The starting design was an antibody Fv set against FK506-binding protein 1, a prolyl isomerase. Its CDR-H3 reached into an aromatic pocket, while the light chain lay across the neighbouring loops.

Target: MSEELPQIEIVQEGDNTTFAKPGDTVTIHYDGKLTNGKEFDSSRKRGKPFTCTVGVGQVIKGWDISLTNNYGKGGANLPKISKGTKAILTIPPNLAYGPRGIPPIIGPNETLVFEVELLGVNGQ

Starting design: VH: QVQLVQSGAEVKKPGASVKVSCKAFGYTFYNAFFHWVRQAPGQGLEWVGWISPESGITNYAQKFQGRVTMTRDTSISTAYMELSRLRSDDTAVYYCARTTFISPRLGIWGQGTMVTVSS VL: DIQMTQSPSSVSASVGDRVTIACRASESIDDYLNWYQQRPGKAPQLLIYAADDLASGVPSRFSGSGSGTDFTLTINSLQPEDFATYYCQQDYSLSLTFGGGTKLEIK

Here is the predicted structure of the unmutated complex.
Amino acid sequence: MSEELPQIEIVQEGDNTTFAKPGDTVTIHYDGKLTNGKEFDSSRKRGKPFTCTVGVGQVIKGWDISLTNNYGKGGANLPKISKGTKAILTIPPNLAYGPRGIPPIIGPNETLVFEVELLGVNGQ
Amino acid sequence: QVQLVQSGAEVKKPGASVKVSCKAFGYTFYNAFFHWVRQAPGQGLEWVGWISPESGITNYAQKFQGRVTMTRDTSISTAYMELSRLRSDDTAVYYCARTTFISPRLGIWGQGTMVTVSS
Amino acid sequence: DIQMTQSPSSVSASVGDRVTIACRASESIDDYLNWYQQRPGKAPQLLIYAADDLASGVPSRFSGSGSGTDFTLTINSLQPEDFATYYCQQDYSLSLTFGGGTKLEIK
């Protein structure tokens, strides 16, 4: 299957110098919503940022692509996300849960919308 | 690091029930899915189902519908699997494993709980 | 349920050998295929996800390929720690299913 890219809308620019690469650990706040605005997950409501390793399949593919700038390969209209960036990620279903979903929480073939804030890369 | 620690081995008679616990260490209990996977001696892996600790929503493999109940106690970050009307072929190691919305693969596993059903 | 069929059920090999393990799904699962390694007495560990992507910390001697219904796991230049049982698993459907396993033994 050819790789589809997520949509990224930069809401607030970051430092434009600190970028995650595959294998890096990121610290991120996020709010995950369906396209109808229904929230299904939020690190902010838990009161603690989420930490994960990107570009290695630890997270959904849409996050791996978004946070590493397509594994360093870039793409048409794919903005880079640096430390301090606030962005909206629109992730098509094949980069998330596909036809399976996680019903009844996430239906089949759902597009996901994440409001994210990249707080750090490798503890920086 | 995230760890999953399960309750100890159980020996049961046919017809009884067993309840296995899986305690999560760290703050990752919410917005997670706790899966249960079993393995009979010398056999392969078999998915039993999952529970969402935040919502309490469950999804069970059809084979276990009507016999399995998954619950949780969010105050102690613990997920439970109860299997009723036990049969000798329910003898297995029962693993819990964790996924999240963001991390959807079974990358974090408990140590397993041996349940032996014998008359 | 989507049935996953692995072959062979066991293989005997030596350190340094190249081993290939096959997995077939009863219907197309696109690339929603994962591979796990299970050492004796231990819980399974994720090796490969999405058919061909290495999980974190997995050595490059492991590789996966395939899409649709036919998938392979290849281990180049076997090491002593690779003698274990390997499982494929689909996460295309809500009911996750595993292959029957392939036991890799020292020759």
């Amino acid at each position: 299957m050819s790789e589809e890219l997520p949509q990224i809308e930069i809401v607030q620019e970051g430092d434009n110098t600190t970028f995650a690469k595959p294998g890096d650990t990121v610290t991120i706040h996020y709010d995950g919503k369906l396209t109808n605005g229904k929230e299904f997950d939020s690190s902010r409501k838990r009161g603690k940022p989420f930490t994960c390793t990107v570009g290695v399949g630890q997270v959904i593919k849409g996050w791996d692509i978004s946070l590493t700038n397509n594994y360093g390969k870039g793409g048409a209209n794919l903005p880079k996300i640096s430390k301090g960036t606030k962005a909206i990620l629109t992730i098509p279903p094949n980069l998330a849960y596909g036809p399976r979903g996680i019903p009844p929480i996430i239906g089949p073939n759902e597009t996901l919308v994440f409001e994210v804030e990249l707080l750090g890369v490798n503890g920086q | 690091q995230v760890q999953l620690v399960q309750s100890g081995a159980e020996v049961k008679k046919p017809g009884a029930s067993v309840k296995v616990s899986c305690k999560a260490f760290g703050y990752t209990f919410y917005n997670a899915f706790f899966h249960w996977v079993r393995q009979a001696p010398g056999q392969g892996l078999e998915w039993v189902g999952w529970i969402s600790p935040e919502s309490g929503i469950t999804n069970y493999a059809q084979k276990f519908q009507g016999r399995v109940t998954m619950t949780r106690d969010t105050s102690i970050s613990t997920a439970y699997m109860e299997l009723s009307r036990l049969r000798s072929d329910d003898t297995a190691v029962y693993y819990c494993a964790r996924t999240t919305f963001i991390s959807p693969r079974l990358g974090i596993w408990g140590q397993g709980t041996m349940v032996t059903v014998s008359s | 349920d989507i049935q996953m069929t692995q072959s062979p059920s066991s293989v005997s090999a030596s350190v340094g050998d190249r081993v290939t393990i096959a997995c077939r799904a009863s219907e197309s699962i696109d690339d929603y295929l994962n591979w796990y390694q299970q050492r004796p007495g231990k819980a399974p560990q994720l090796l490969i996800y999405a058919a061909d992507d290495l999980a974190s910390g997995v050595p490059s001697r492991f590789s996966g390929s395939g899409s649709g219904t036919d998938f392979t796991l290849t281990i180049n230049s076997l090491q002593p720690e690779d003698f274990a049982t390997y499982y494929c698993q689909q996460d295309y459907s809500l009911s996750l299913t595993f292959g029957g396993g392939t036991k890799l033994e020292i020759k």

Structures and binding changes alike were computed, with nothing measured in the lab. Binder residues carry H: or L: for the heavy or light chain, target residues have no prefix, and numbering is sequential along each chain.

H:I102 sat among Y30, F50, V59, W63 and F114, flanked by H:F101 and H:P104, while H:S103 and H:R105 hydrogen-bonded to the target backbone from G57 to V59. CDR-H1 and CDR-H2 reached D41, R46 and the loop around P104. The light chain met V56 and G57 on one side and P99, R100 and P103 on the other. Each variant was compared with the reference, the best design up to that point.

## Variant 1: H:S103I

When H:S103I was introduced into CDR-H3, predicted binding weakened. The serine had hydrogen-bonded to the Q58 backbone, which an isoleucine side chain cannot do. The variant could not be placed reliably, so that explanation remained an inference.

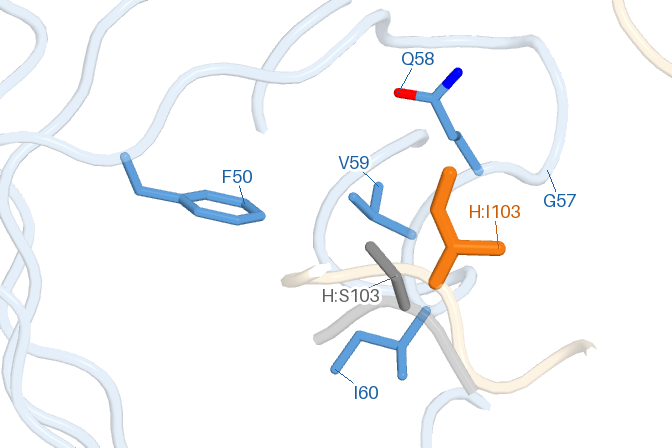
H:S103I overlaid on the reference pose near target F50, Q58 and V59, with the old side chain gray, the new one orange and target residues blue. Only one of the repeated predictions is pictured each time, with dashes for its possible hydrogen bonds; a bond that most other predictions lack is treated as absent in the text.

## Variant 2: H:S103M

H:S103M amounted to a predicted setback. Methionine is more flexible than isoleucine but likewise offers Q58 no hydroxyl, and again no dependable pose emerged.

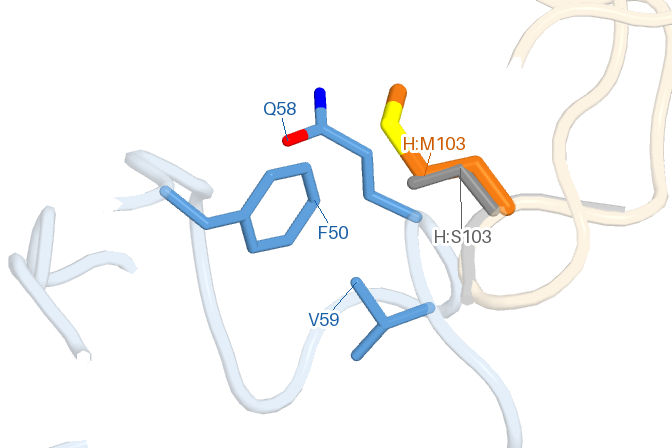
H:S103M beside target F50, Q58 and V59.

## Variant 3: H:F101L

Computed affinity decreased following H:F101L. This CDR-H3 phenylalanine had lain against F40, D41, I102, I105 and I106, its backbone hydrogen-bonded to Y97. Leucine probably could not span so broad a surface, although its placement was uncertain.

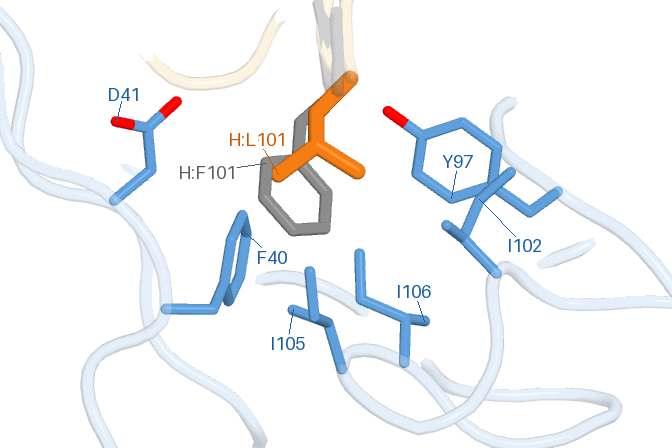
H:F101L among target F40, D41, Y97, I102, I105 and I106.

## Variant 4: H:S103G

With H:S103G, the modelled hold on the target loosened, and the pose was unresolved. Since glycine adds no bulk, crowding alone could not explain the losses here. The missing hydroxyl or a floppier loop may have mattered.

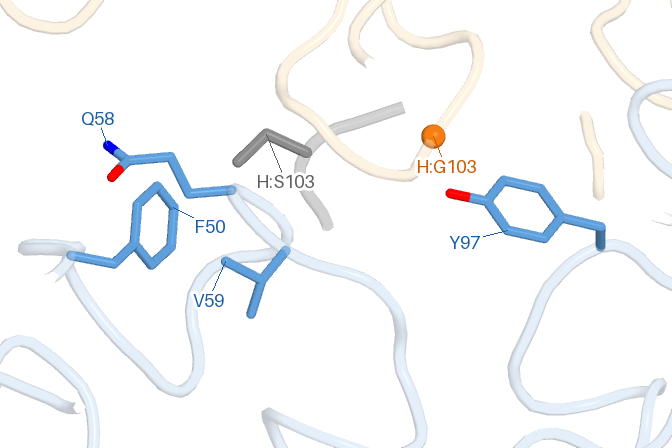
H:S103G overlaid on the reference pose, with target F50, Q58, V59 and Y97.

## Variant 5: L:Y32W

As for L:Y32W in CDR-L1, predicted binding improved greatly. Tyrosine had only grazed P93, Y97, G98 and P99, whereas tryptophan settled against N94, Y97, G98 and P99. The larger indole apparently bridged the gap to this loop, where glycine and proline offer a good surface for a flat ring. This variant became the reference.

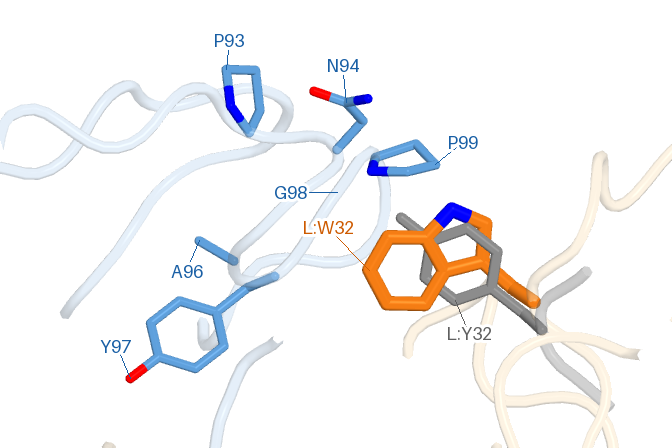
L:Y32W facing target P93, N94, Y97, G98 and P99.

## Variant 6: H:P104Y

Introducing H:P104Y weakened predicted binding severely. Proline had fitted against I60 and Y97 while restraining the CDR-H3 backbone. Tyrosine plausibly overfilled the space and relaxed that restraint, but there was no trustworthy pose to confirm it.

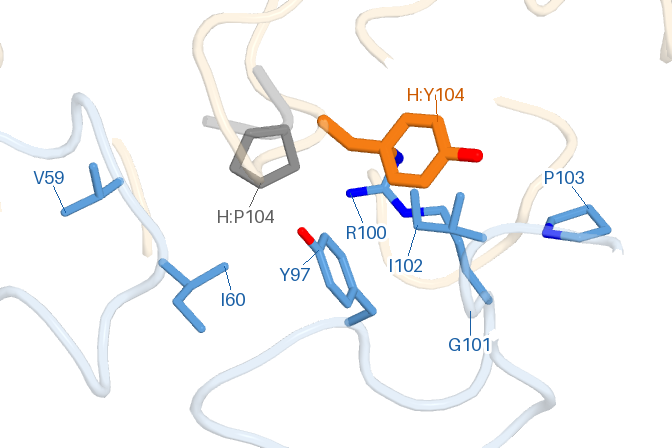
H:P104Y near target V59, I60, Y97 and R100.

## Variant 7: L:W32E

L:W32E was a large computed setback. It exchanged the indole lying on N94, Y97, G98 and P99 for a carboxylate, presumably a poor match for that uncharged patch. The variant's own contacts could not be assigned with confidence.

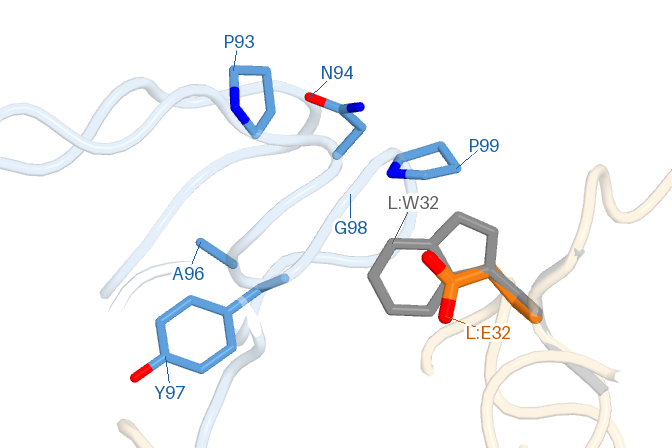
L:W32E overlaid on the reference pose beside target N94, Y97, G98 and P99.

## Variant 8: H:P104W

Predicted affinity fell sharply following H:P104W. As with tyrosine, the complex had no reliable arrangement. Together, the two aromatics suggested that the site against I60 and Y97 suited proline's compactness, its rigidity, or both.

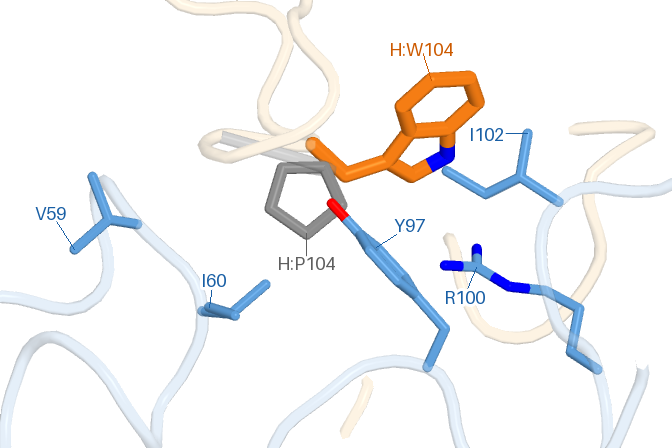
H:P104W with target V59, I60, Y97, R100 and I102.

## Variant 9: H:F33W

With H:F33W in CDR-H1, the binder's predicted grip loosened. Both rings rested on target I102, and H:F101 even gained packing against Y97. The contacts did not explain the loss.

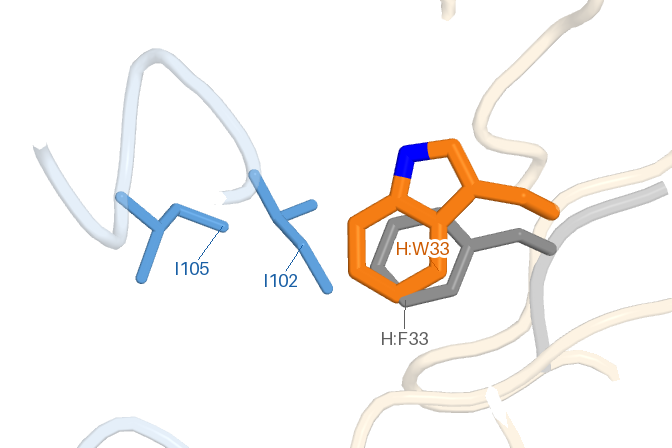
H:F33W next to target I102 and I105.

## Variant 10: L:D53T

In the case of L:D53T in CDR-L2, modelled binding suffered. Aspartate had formed a salt bridge with K61, whereas neutral threonine found no consistent partner. Elsewhere, L:Y49 gained a hydrogen bond to D64, and the L:D91 backbone lost its bond to R100. Removing the charge pair was the likeliest cost.

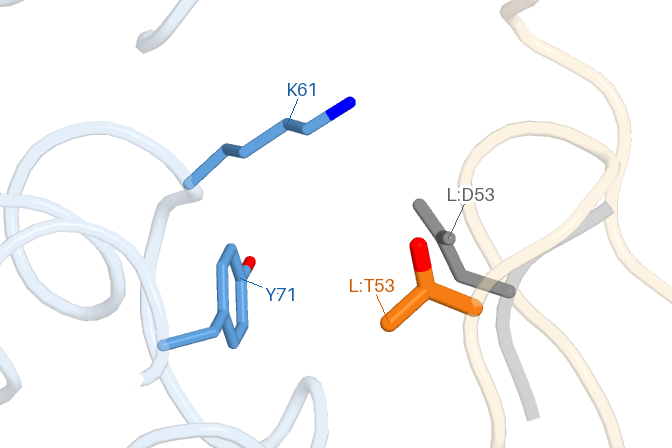
L:D53T with target K61 and Y71.

## Variant 11: H:I102M

When H:I102M was placed in the pocket, predicted binding weakened. Methionine kept the contacts with Y30, F50, W63 and F114 and the main-chain hydrogen bond with I60, but lost V59. The bond from the L:D91 backbone to R100 also disappeared. Isoleucine's branch seemed to fill a corner that the unbranched chain left open.

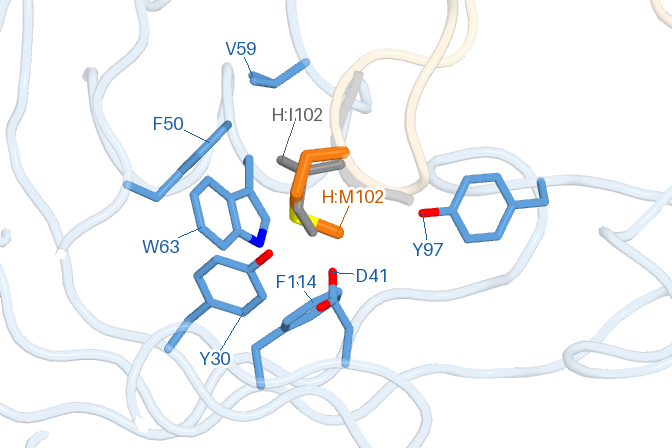
H:I102M among target Y30, F50, V59, W63 and F114.

## Variant 12: H:S103N

H:S103N came out as a predicted setback. Asparagine preserved the hydrogen bond to the Q58 backbone and added packing on that residue, but H:R105 lost its bond to the G57 backbone. Taken with the earlier substitutions, this suggested that the position needed both hydrogen bonding and small size.

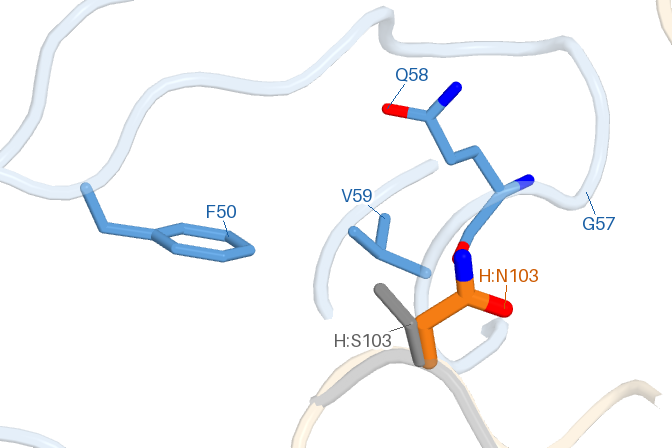
H:S103N beside target F50, G57, Q58 and V59.

## Variant 13: L:A50V

Computed affinity was essentially maintained following L:A50V in CDR-L2. Alanine and valine each only brushed K61, so the extra methyl groups apparently found little to do. The reference kept its alanine.

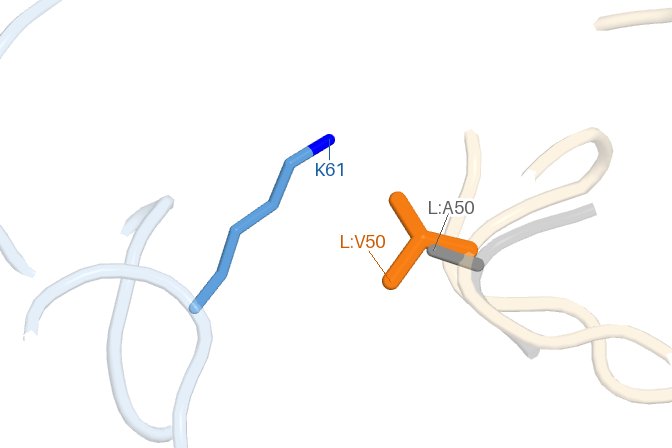
L:A50V near target K61.

## Variant 14: L:A55Y

With L:A55Y, also in CDR-L2, the predicted hold tightened markedly. Alanine had scarcely reached V56, but tyrosine lay against G57 and Q58, and neighbouring L:S56 gained a hydrogen bond to Q58. The ring probably benefited from the accessible backbone at the glycine. The substitution joined L:Y32W in the reference.

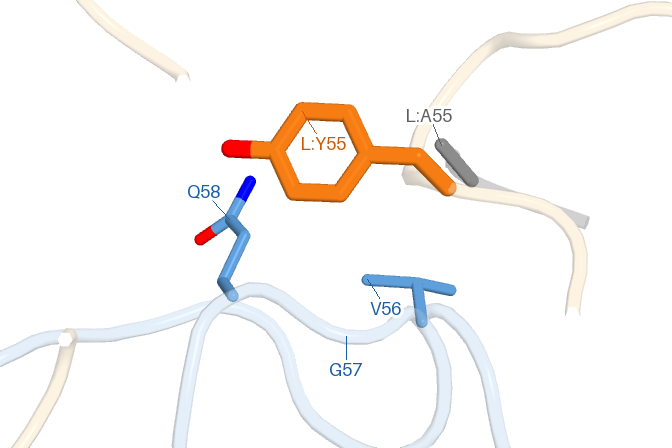
L:A55Y alongside target V56, G57 and Q58.

## Variant 15: L:L94V

As for L:L94V in CDR-L3, predicted binding improved. Valine touched R100 and P103 just as leucine had, so the contacts gave no clear reason, though a shorter side chain has less freedom to lose on binding. This substitution was also carried forward.

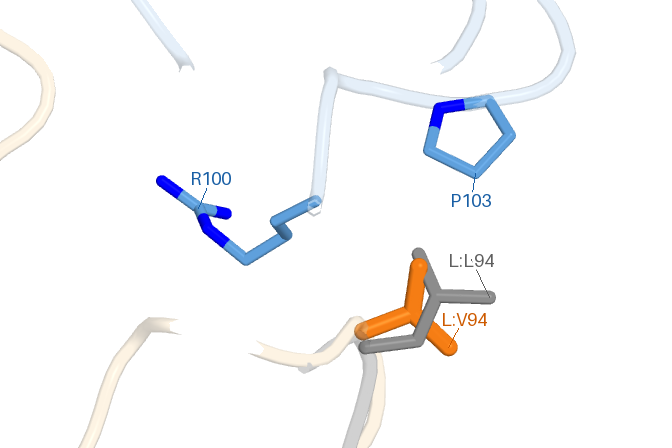
L:L94V against target R100 and P103.

## Variant 16: L:W32Q

When L:W32Q was introduced into that reference, modelled binding weakened. The packing along N94, Y97, G98 and P99 dwindled to a glancing contact with P99. As with tyrosine and glutamate, the likely shortfall was the indole's broad face.

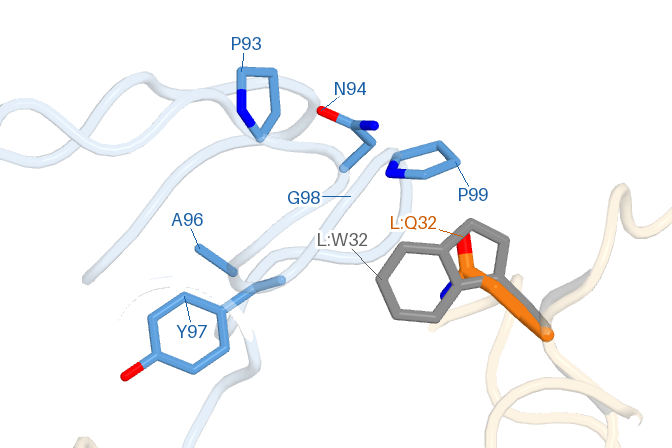
L:W32Q facing target N94, Y97, G98 and P99.

## The final design

The best design of the series combined L:Y32W, L:A55Y and L:L94V with an unchanged heavy chain. It ranked far above the start in predicted binding, and its interface was modelled with confidence.

Final design: VH: QVQLVQSGAEVKKPGASVKVSCKAFGYTFYNAFFHWVRQAPGQGLEWVGWISPESGITNYAQKFQGRVTMTRDTSISTAYMELSRLRSDDTAVYYCARTTFISPRLGIWGQGTMVTVSS VL: DIQMTQSPSSVSASVGDRVTIACRASESIDDWLNWYQQRPGKAPQLLIYAADDLYSGVPSRFSGSGSGTDFTLTINSLQPEDFATYYCQQDYSVSLTFGGGTKLEIK

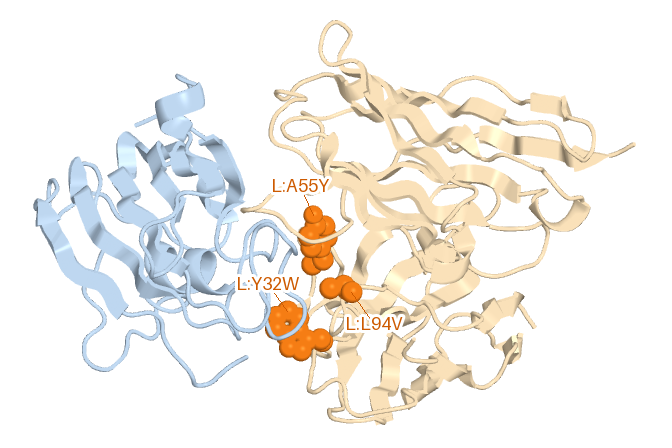
The whole final complex, with the target pale blue, the binder pale orange and side chains that differ from the start as orange spheres.

## What the target wanted

At the centre, the predictions favored a closely fitted CDR-H3: an aromatic ring at H:F101, a branched hydrophobe at H:I102, a small hydrogen-bonding side chain at H:S103 and compact proline at H:P104. H:R105 bonded to the backbone of G57 and V59, though it was never varied.

Around the rim, they favored broad aromatics against glycine-containing loops, with L:W32 over G98 and P99 and L:Y55 over G57 and Q58. They also preferred an acid at L:D53 opposite K61, valine over leucine at L:V94, and phenylalanine over tryptophan at H:F33, while L:A50 tolerated valine.

The changes to avoid, by these predictions, were large aromatics at H:P104, enlarging or removing the side chain of H:S103, reshaping the pocket hydrophobes, neutralizing L:D53, and replacing the indole of L:W32 with a polar or charged side chain.